Swapping residues in a minibinder against a CDI immunity protein

The target was a CDI immunity protein domain-containing protein from Gammaproteobacteria.

Target sequence: MNERLFEDIDCKNDPLWIAKEFFNSINGPLFIRSITYLVNGIGYGDEYFSCDFPDELDEDEEYFDGVKFRYHDDELVMSKNNFREYIVKACEKFKDLNPDRVREIDKILSDL

Starting minibinder: MRELYEAQHNPNITYEEAKRVFKEYAKFLGMEDVAEKVFNKTFEKLKKLGLENDYHLLFMQSIKQLLKIKRRLEQ

Computed backbone of the complex, before any changes:
């Protein structure tokens, strides 16, 4: 219920805090839908958090190499390898919290 | 505000409702003049990906694009 995918986040000292909070923000009924977009390189987000990919950039946007997470005016660009690691971590925790969704998650992870 | 939240959490939203709520949000942001263009461009991008019938994604991507434009105007 109030269980989070990533716990004890130190937004002052953890350089990956934006990504961890992004995954916490999608922890809900639409988690699997959201993760499916992300593993297919389709950006997702709301007015507070977003996850974006370089292939989605317009010509007048600043390039980035990796995966960009945003919270308001704060940004984090993560490597593709680290992104895959955090997808797996988020999905493994989601399975622990939602044992009836394990088969769906395992399918997503098998295609990574 | 309430309609925005409801649309973001409705995976079965219709095209018409997605467009209506998006335009209301754009109007709220003072961006009514670009709303139709942003929504239609987003639809065409999704069509190229074979995702044109995912109206929830269309809504979410349109919001994301609108906010990108807003941030650029603020520099």

Every structure and every effect on binding described here was computed by a prediction model, not measured.

Round 1 tried D54->K/R71->K/R72->M. Should these swaps be adopted, the target is predicted to be held far more weakly. The model could not place the variant reliably. In the starting design, the binder's loop residue D54 formed a salt bridge with target R33 and a hydrogen bond with Y37. On binder helix 4, R71 lay against target R70, and R72 paired with target D58 and D60. Lysine at 54 would face a like charge and methionine cannot form salt bridges, so either may have hurt.

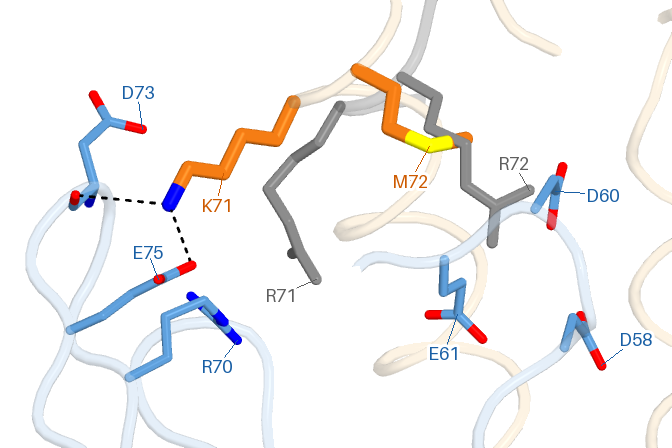
R71->K and R72->M near target D58, D60, E61 and R70, with old side chains in gray, new ones in orange and target residues in blue. The close-ups each come from a single predicted structure, whose polar contacts are dashed; the text counts only contacts that most of the models share.

Round 2 tested H56->V/Q61->L/L67->H, all on helix 4. Per the model, this set probably lowered affinity a great deal. Binder H56 had hydrogen-bonded to target R33 and rested against Y44, whereas the shorter valine only leaned on R33. Leucine at 61 traded a hydrogen bond to the target's G43 backbone for contact with I42, and histidine at 67 stayed against target E47. Binder P11 also left target L30 and R33, suggesting a wider shift.

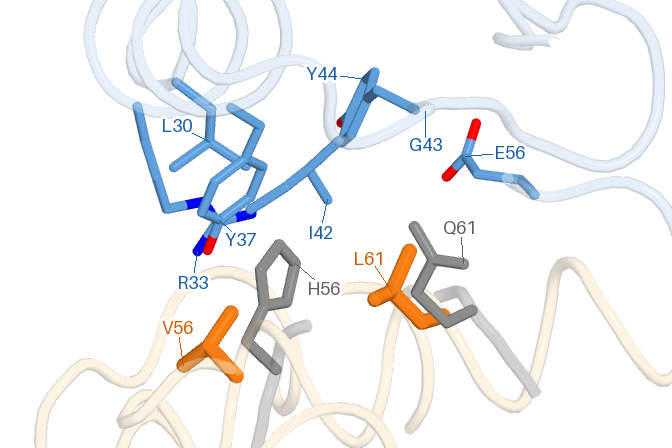
H56->V and Q61->L beside target R33, I42, G43 and Y44.

In round 3, H56->I/Q61->M/Q65->E was a large predicted loss for binding. Isoleucine, like valine, touched target R33 but missed Y44, and methionine only grazed the target around G43. Binder Q65, on helix 4, had hydrogen-bonded to target D58, and glutamate there set one negative charge beside another. Each swap removed a hydrogen bond, so none could be singled out.

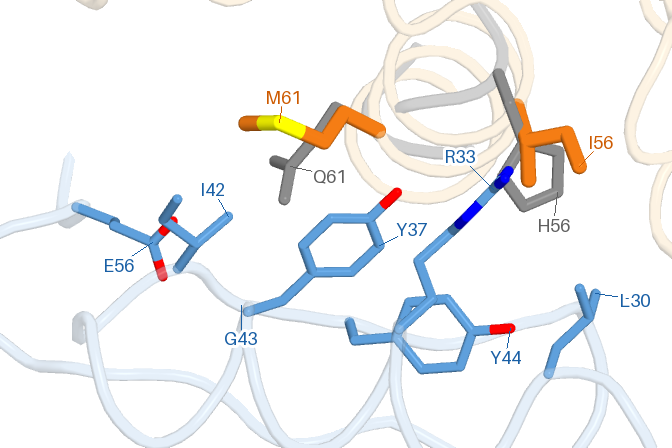
H56->I and Q61->M with target R33, G43, Y44 and E56.

Round 4 brought L57->Q/Q65->E/R71->M. With these adopted, the target would be expected to be held much less tightly. No trustworthy arrangement of the complex emerged. Binder L57, on helix 4, had nestled against target Y37 and I42, a hydrophobic surface that probably suits glutamine poorly. The repeated glutamate at 65 and the removal of arginine at 71 may also have contributed.

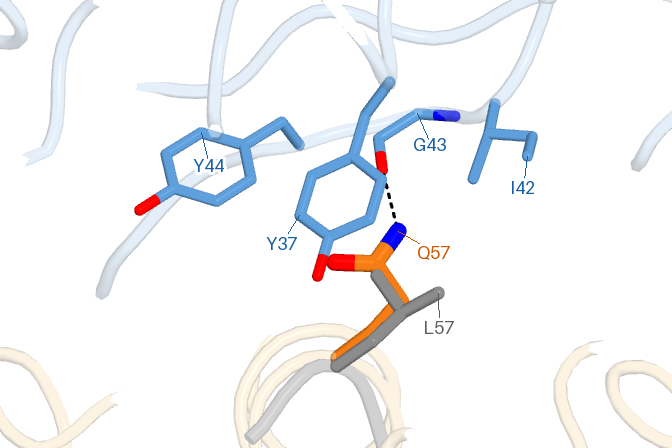
L57->Q next to target Y37 and I42.

Round 5 made a lone swap, D54->A. According to the model, it probably cut affinity sharply. Alanine gave up the salt bridge to target R33 and the hydrogen bond to Y37, which it now merely brushed. Binder H56 lost its hold on R33 as well. The aspartate therefore seemed to be an anchor, perhaps also keeping R33 where neighbouring binder residues could reach it.

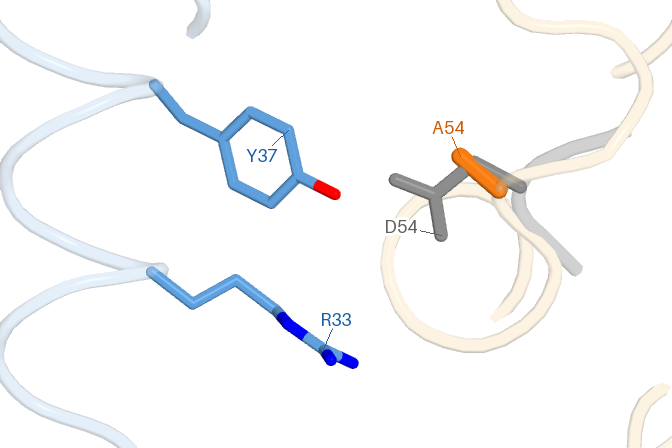
D54->A facing target R33 and Y37.

In round 6, R72->K was computed to be about binding-neutral. Lysine kept the salt bridge with target D60 but not the one with D58, while binder K64 gained contact with target Y44. Keeping a positive charge near this acidic loop apparently sufficed. The starting design remained the baseline.

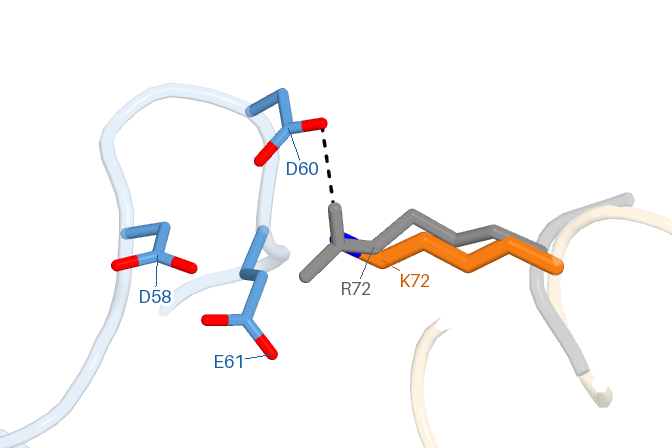
R72->K beside target D58, D60 and E61.

Round 7 tried Q65->K. Should it be adopted, the target is predicted to be held more tightly. Where glutamine had offered a hydrogen bond to target D58, lysine formed salt bridges with D58, D60 and E61. A long, positive side chain suits such a cluster of carboxylates, which likely explains the gain. Nearby, binder K68 picked up target D52, while binder K41 let go of D58. This variant became the baseline.

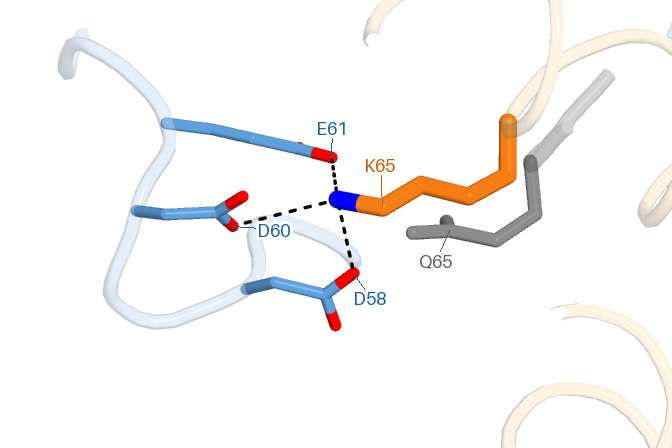
Q65->K among target D58, D60 and E61.

Round 8 tested D54->E/H56->I/Q61->A. Per the model, the combination probably weakened affinity severely, and the binder's position was left uncertain. Glutamate kept the charge at 54 but lengthened the side chain, which may have spoiled its fit with target R33 and Y37. Isoleucine removed the ring at 56. Alanine could not replace the hydrogen bonds that binder Q61 made in this baseline, to target E56 and the G43 backbone.

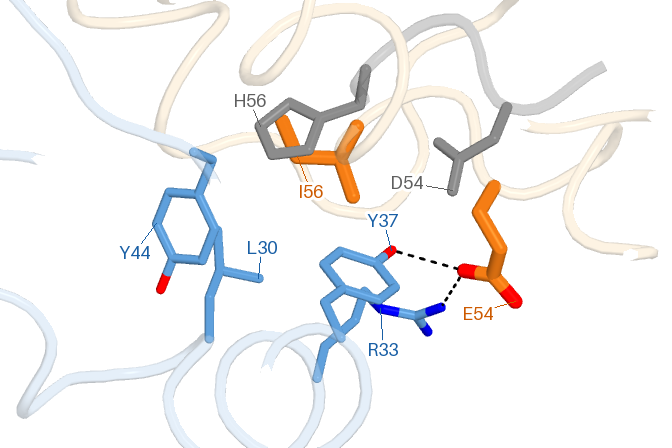
D54->E and H56->I near target L30, R33, Y37 and Y44.

In round 9, T14->S was essentially neutral for predicted binding. Neither threonine nor serine at this binder loop position made lasting contact with the target, so little effect would be expected. Binder R72 gained a hydrogen bond to the target's D60 backbone, but the baseline stood.

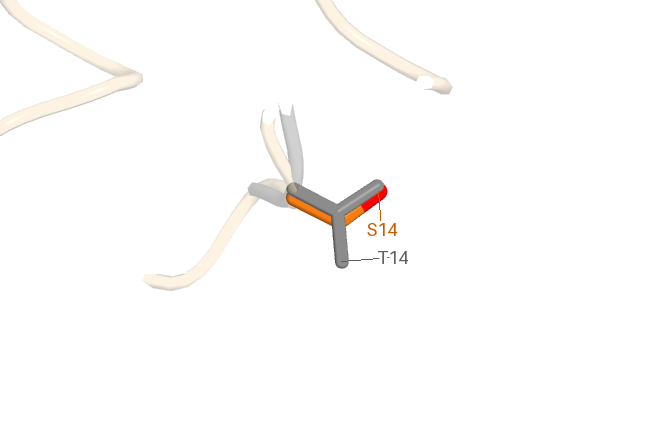
T14->S, with no target residue close enough to be drawn.

Round 10 brought L4->A/K65->Q/R72->K. Were these adopted, the modelled hold on the target would be weaker. Glutamine at 65 lost the salt bridges to the target's acidic loop and hardly reached D58. Lysine at 72 still paired with target D60, and L4, on binder helix 1, had only skimmed target E47. Since R72->K had been neutral alone, undoing round 7 was the likeliest cause.

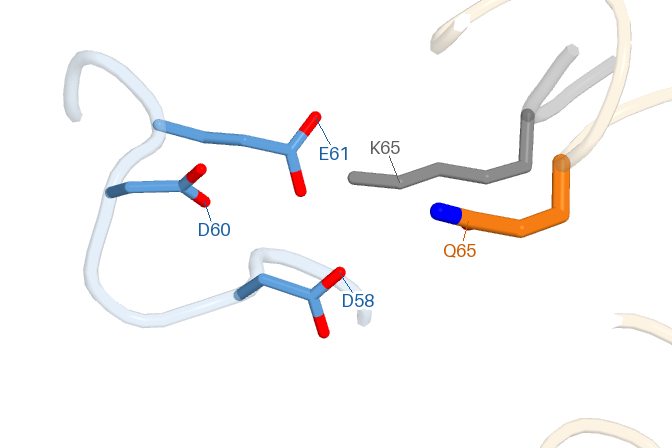
K65->Q opposite target D58, D60 and E61.

Round 11 tried K45->E/Q61->F/R71->Y. The model indicated that this set probably lowered affinity greatly, and it offered no dependable placement. K45, on binder helix 3, had formed a salt bridge with target D58 and a hydrogen bond with the E56 backbone, so glutamate would bring repulsion in place of attraction. Phenylalanine at 61 would add bulk without glutamine's hydrogen bonds. The share owed to tyrosine at 71 could not be separated.

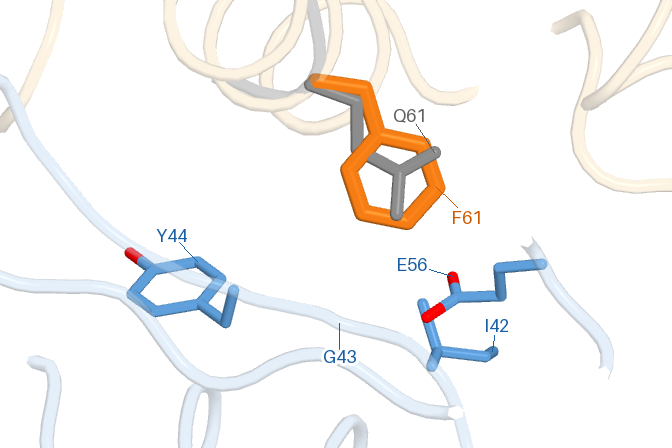
Q61->F near target I42, G43, Y44 and E56, with the variant laid onto the earlier design's pose.

In round 12, T14->S/K23->E/H56->F was a predicted gain for binding. Phenylalanine gave up histidine's hydrogen bond to target R33 but spread its ring across L30, R33, Y37 and Y44. That patch, made of a leucine, aromatic rings and an arginine, is a natural partner for an aromatic side chain. Binder positions 14 and 23, the latter on helix 2, had no persistent target contact, making 56 the probable source. All three swaps entered the baseline.

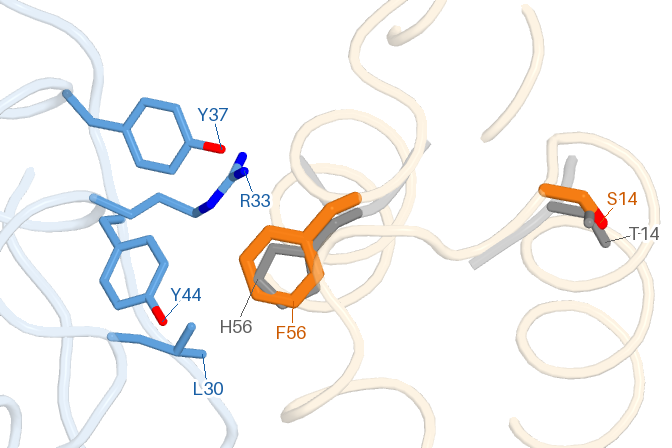
H56->F and T14->S, shown with target L30, R33, Y37 and Y44.

Round 13 tested Q61->K. Should it be adopted, the target is expected to be held more weakly. Lysine kept the hydrogen bond to the target's G43 backbone and even formed a salt bridge with E56. However, binder F56 lost touch with target Y44, and binder K64 with G43 and Y44. The new charge pair apparently did not repay the looser fit around it.

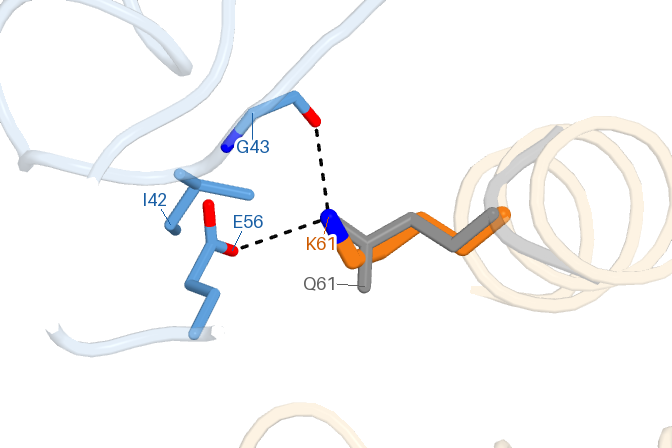
Q61->K beside target I42, G43 and E56.

Round 14 brought L51->K/D54->E/F56->I. Per the model, these swaps probably reduced affinity steeply. Lysine at binder loop position 51 still lay against target I42, as leucine had. Glutamate at 54 kept the hydrogen bond to target Y37 but lost the salt bridge to R33, so matching the charge did not preserve the pairing. Isoleucine at 56 reached only R33, and binder P11 came away from target L30 and R33.

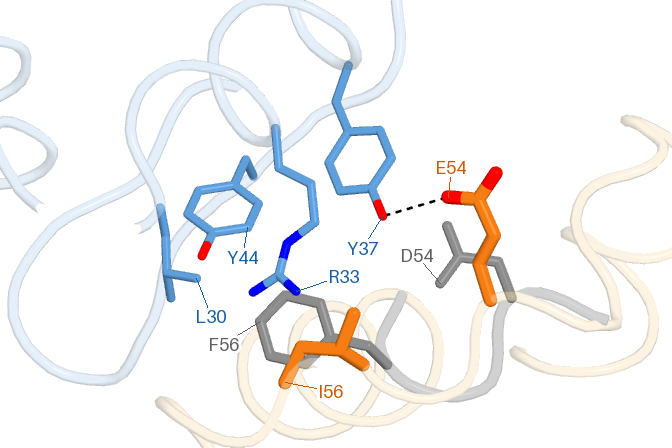
D54->E and F56->I with target L30, R33, Y37 and Y44.

In round 15, P11->I/L57->K/R71->Q was a heavy computed loss for binding. The model settled on no convincing complex, so explanations were tentative. Lysine at 57 would put a charge against target Y37 and I42. Isoleucine would replace the rigid loop proline that sat on target L30 and R33, and glutamine would remove the charge at 71.

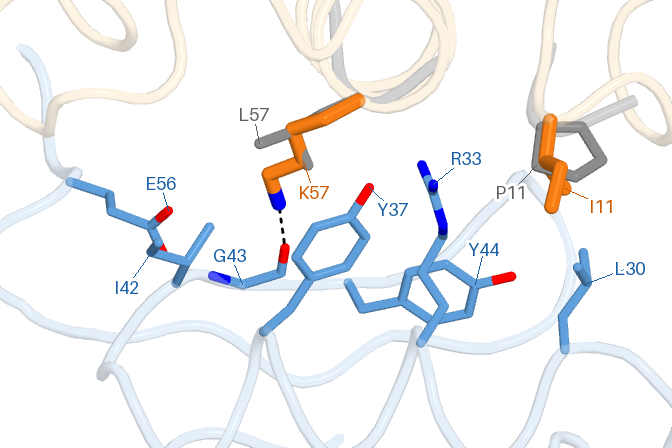
P11->I and L57->K near target L30, R33, Y37 and I42.

Round 16 tried F56->H. With it adopted, the predicted grip on the target would be weaker. Histidine regained its hydrogen bond to target R33 but gave up the contacts with L30, Y37 and Y44, and binder Q61 lost its bond to target E56. This reversal isolated position 56 and supported crediting phenylalanine in round 12. Covering the patch seemed to be worth more than the hydrogen bond to R33.

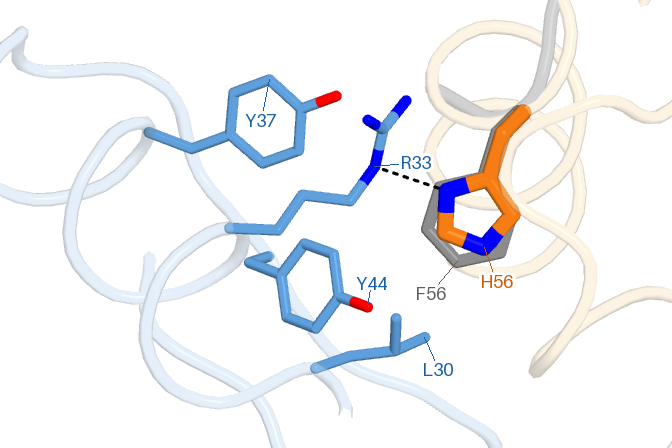
F56->H against target L30, R33, Y37 and Y44.

Round 17 tested L4->M/F56->Y/L67->I. By the model's reckoning, this set probably boosted affinity. Tyrosine kept the ring's contacts with target L30, R33, Y37 and Y44 and added a hydrogen bond to Y44. Isoleucine at 67 stayed against target E47, which methionine at 4 only grazed. Binder I63 also gained contact with target D46 and E47, and binder R71 paired with target E75. The hydroxyl was a plausible contributor, but no variant isolated it. All three swaps joined the baseline.

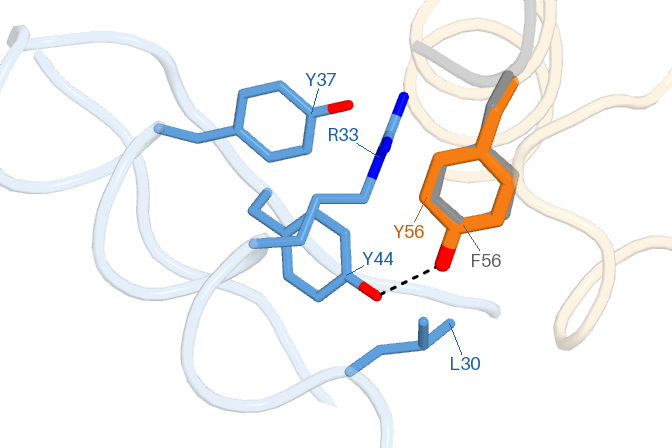
F56->Y amid target L30, R33, Y37 and Y44.

In round 18, R71->Y was a predicted loss for binding. Although binder R71 sat near the like-charged target R70, in this baseline it also formed salt bridges with target D73 and E75 and a hydrogen bond to the H72 backbone. Tyrosine hydrogen-bonded to H72 and rested against H72 and D73, but could not supply the charge pairs. Those apparently outweighed both relief from the repulsion and a new contact between binder Y25 and target E47.

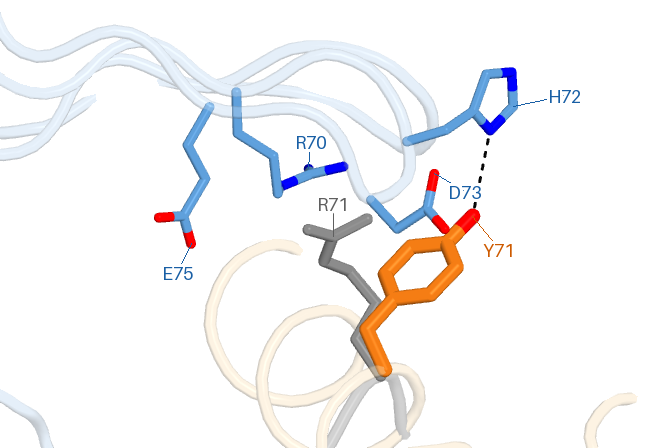
R71->Y beside target R70, H72, D73 and E75.

The best design was thus the one from round 17, carrying L4->M/T14->S/K23->E/H56->Y/Q65->K/L67->I. Its interface was modelled with confidence, and it was predicted to bind far better than the starting design.

Final minibinder: MREMYEAQHNPNISYEEAKRVFEEYAKFLGMEDVAEKVFNKTFEKLKKLGLENDYYLLFMQSIKKLIKIKRRLEQ

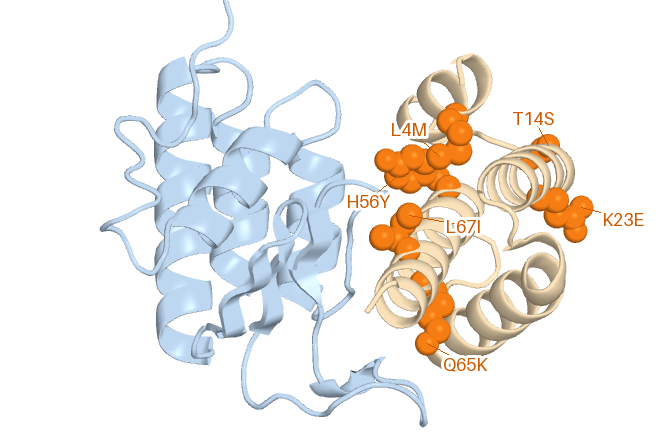
The whole final complex, with the target in pale blue, the binder in pale orange and side chains that differ from the start as orange spheres.

For this target, the predictions favored a binder that covered the patch of L30, R33, Y37 and Y44 with tyrosine or phenylalanine at binder position 56, and anchored R33 and Y37 with aspartate at 54. Histidine at 56 did less well. Valine or isoleucine there, and any replacement at 54, appeared only in much poorer designs. Binder P11, L51 and L57 supplied nonpolar contact alongside, though none was tested alone. Glutamine was favored at 61, where it bonded to target E56 and the G43 backbone.

The predictions also favored positive side chains facing the target's acidic residues: lysine at binder position 65 for D58, D60 and E61, arginine at 71 for D73 and E75, and either at 72. Binder K41, K45, K64 and K68 added further salt bridges. They argued against acids near target D58, polar replacements for binder L57, and adding a charge pair at the expense of neighbouring packing.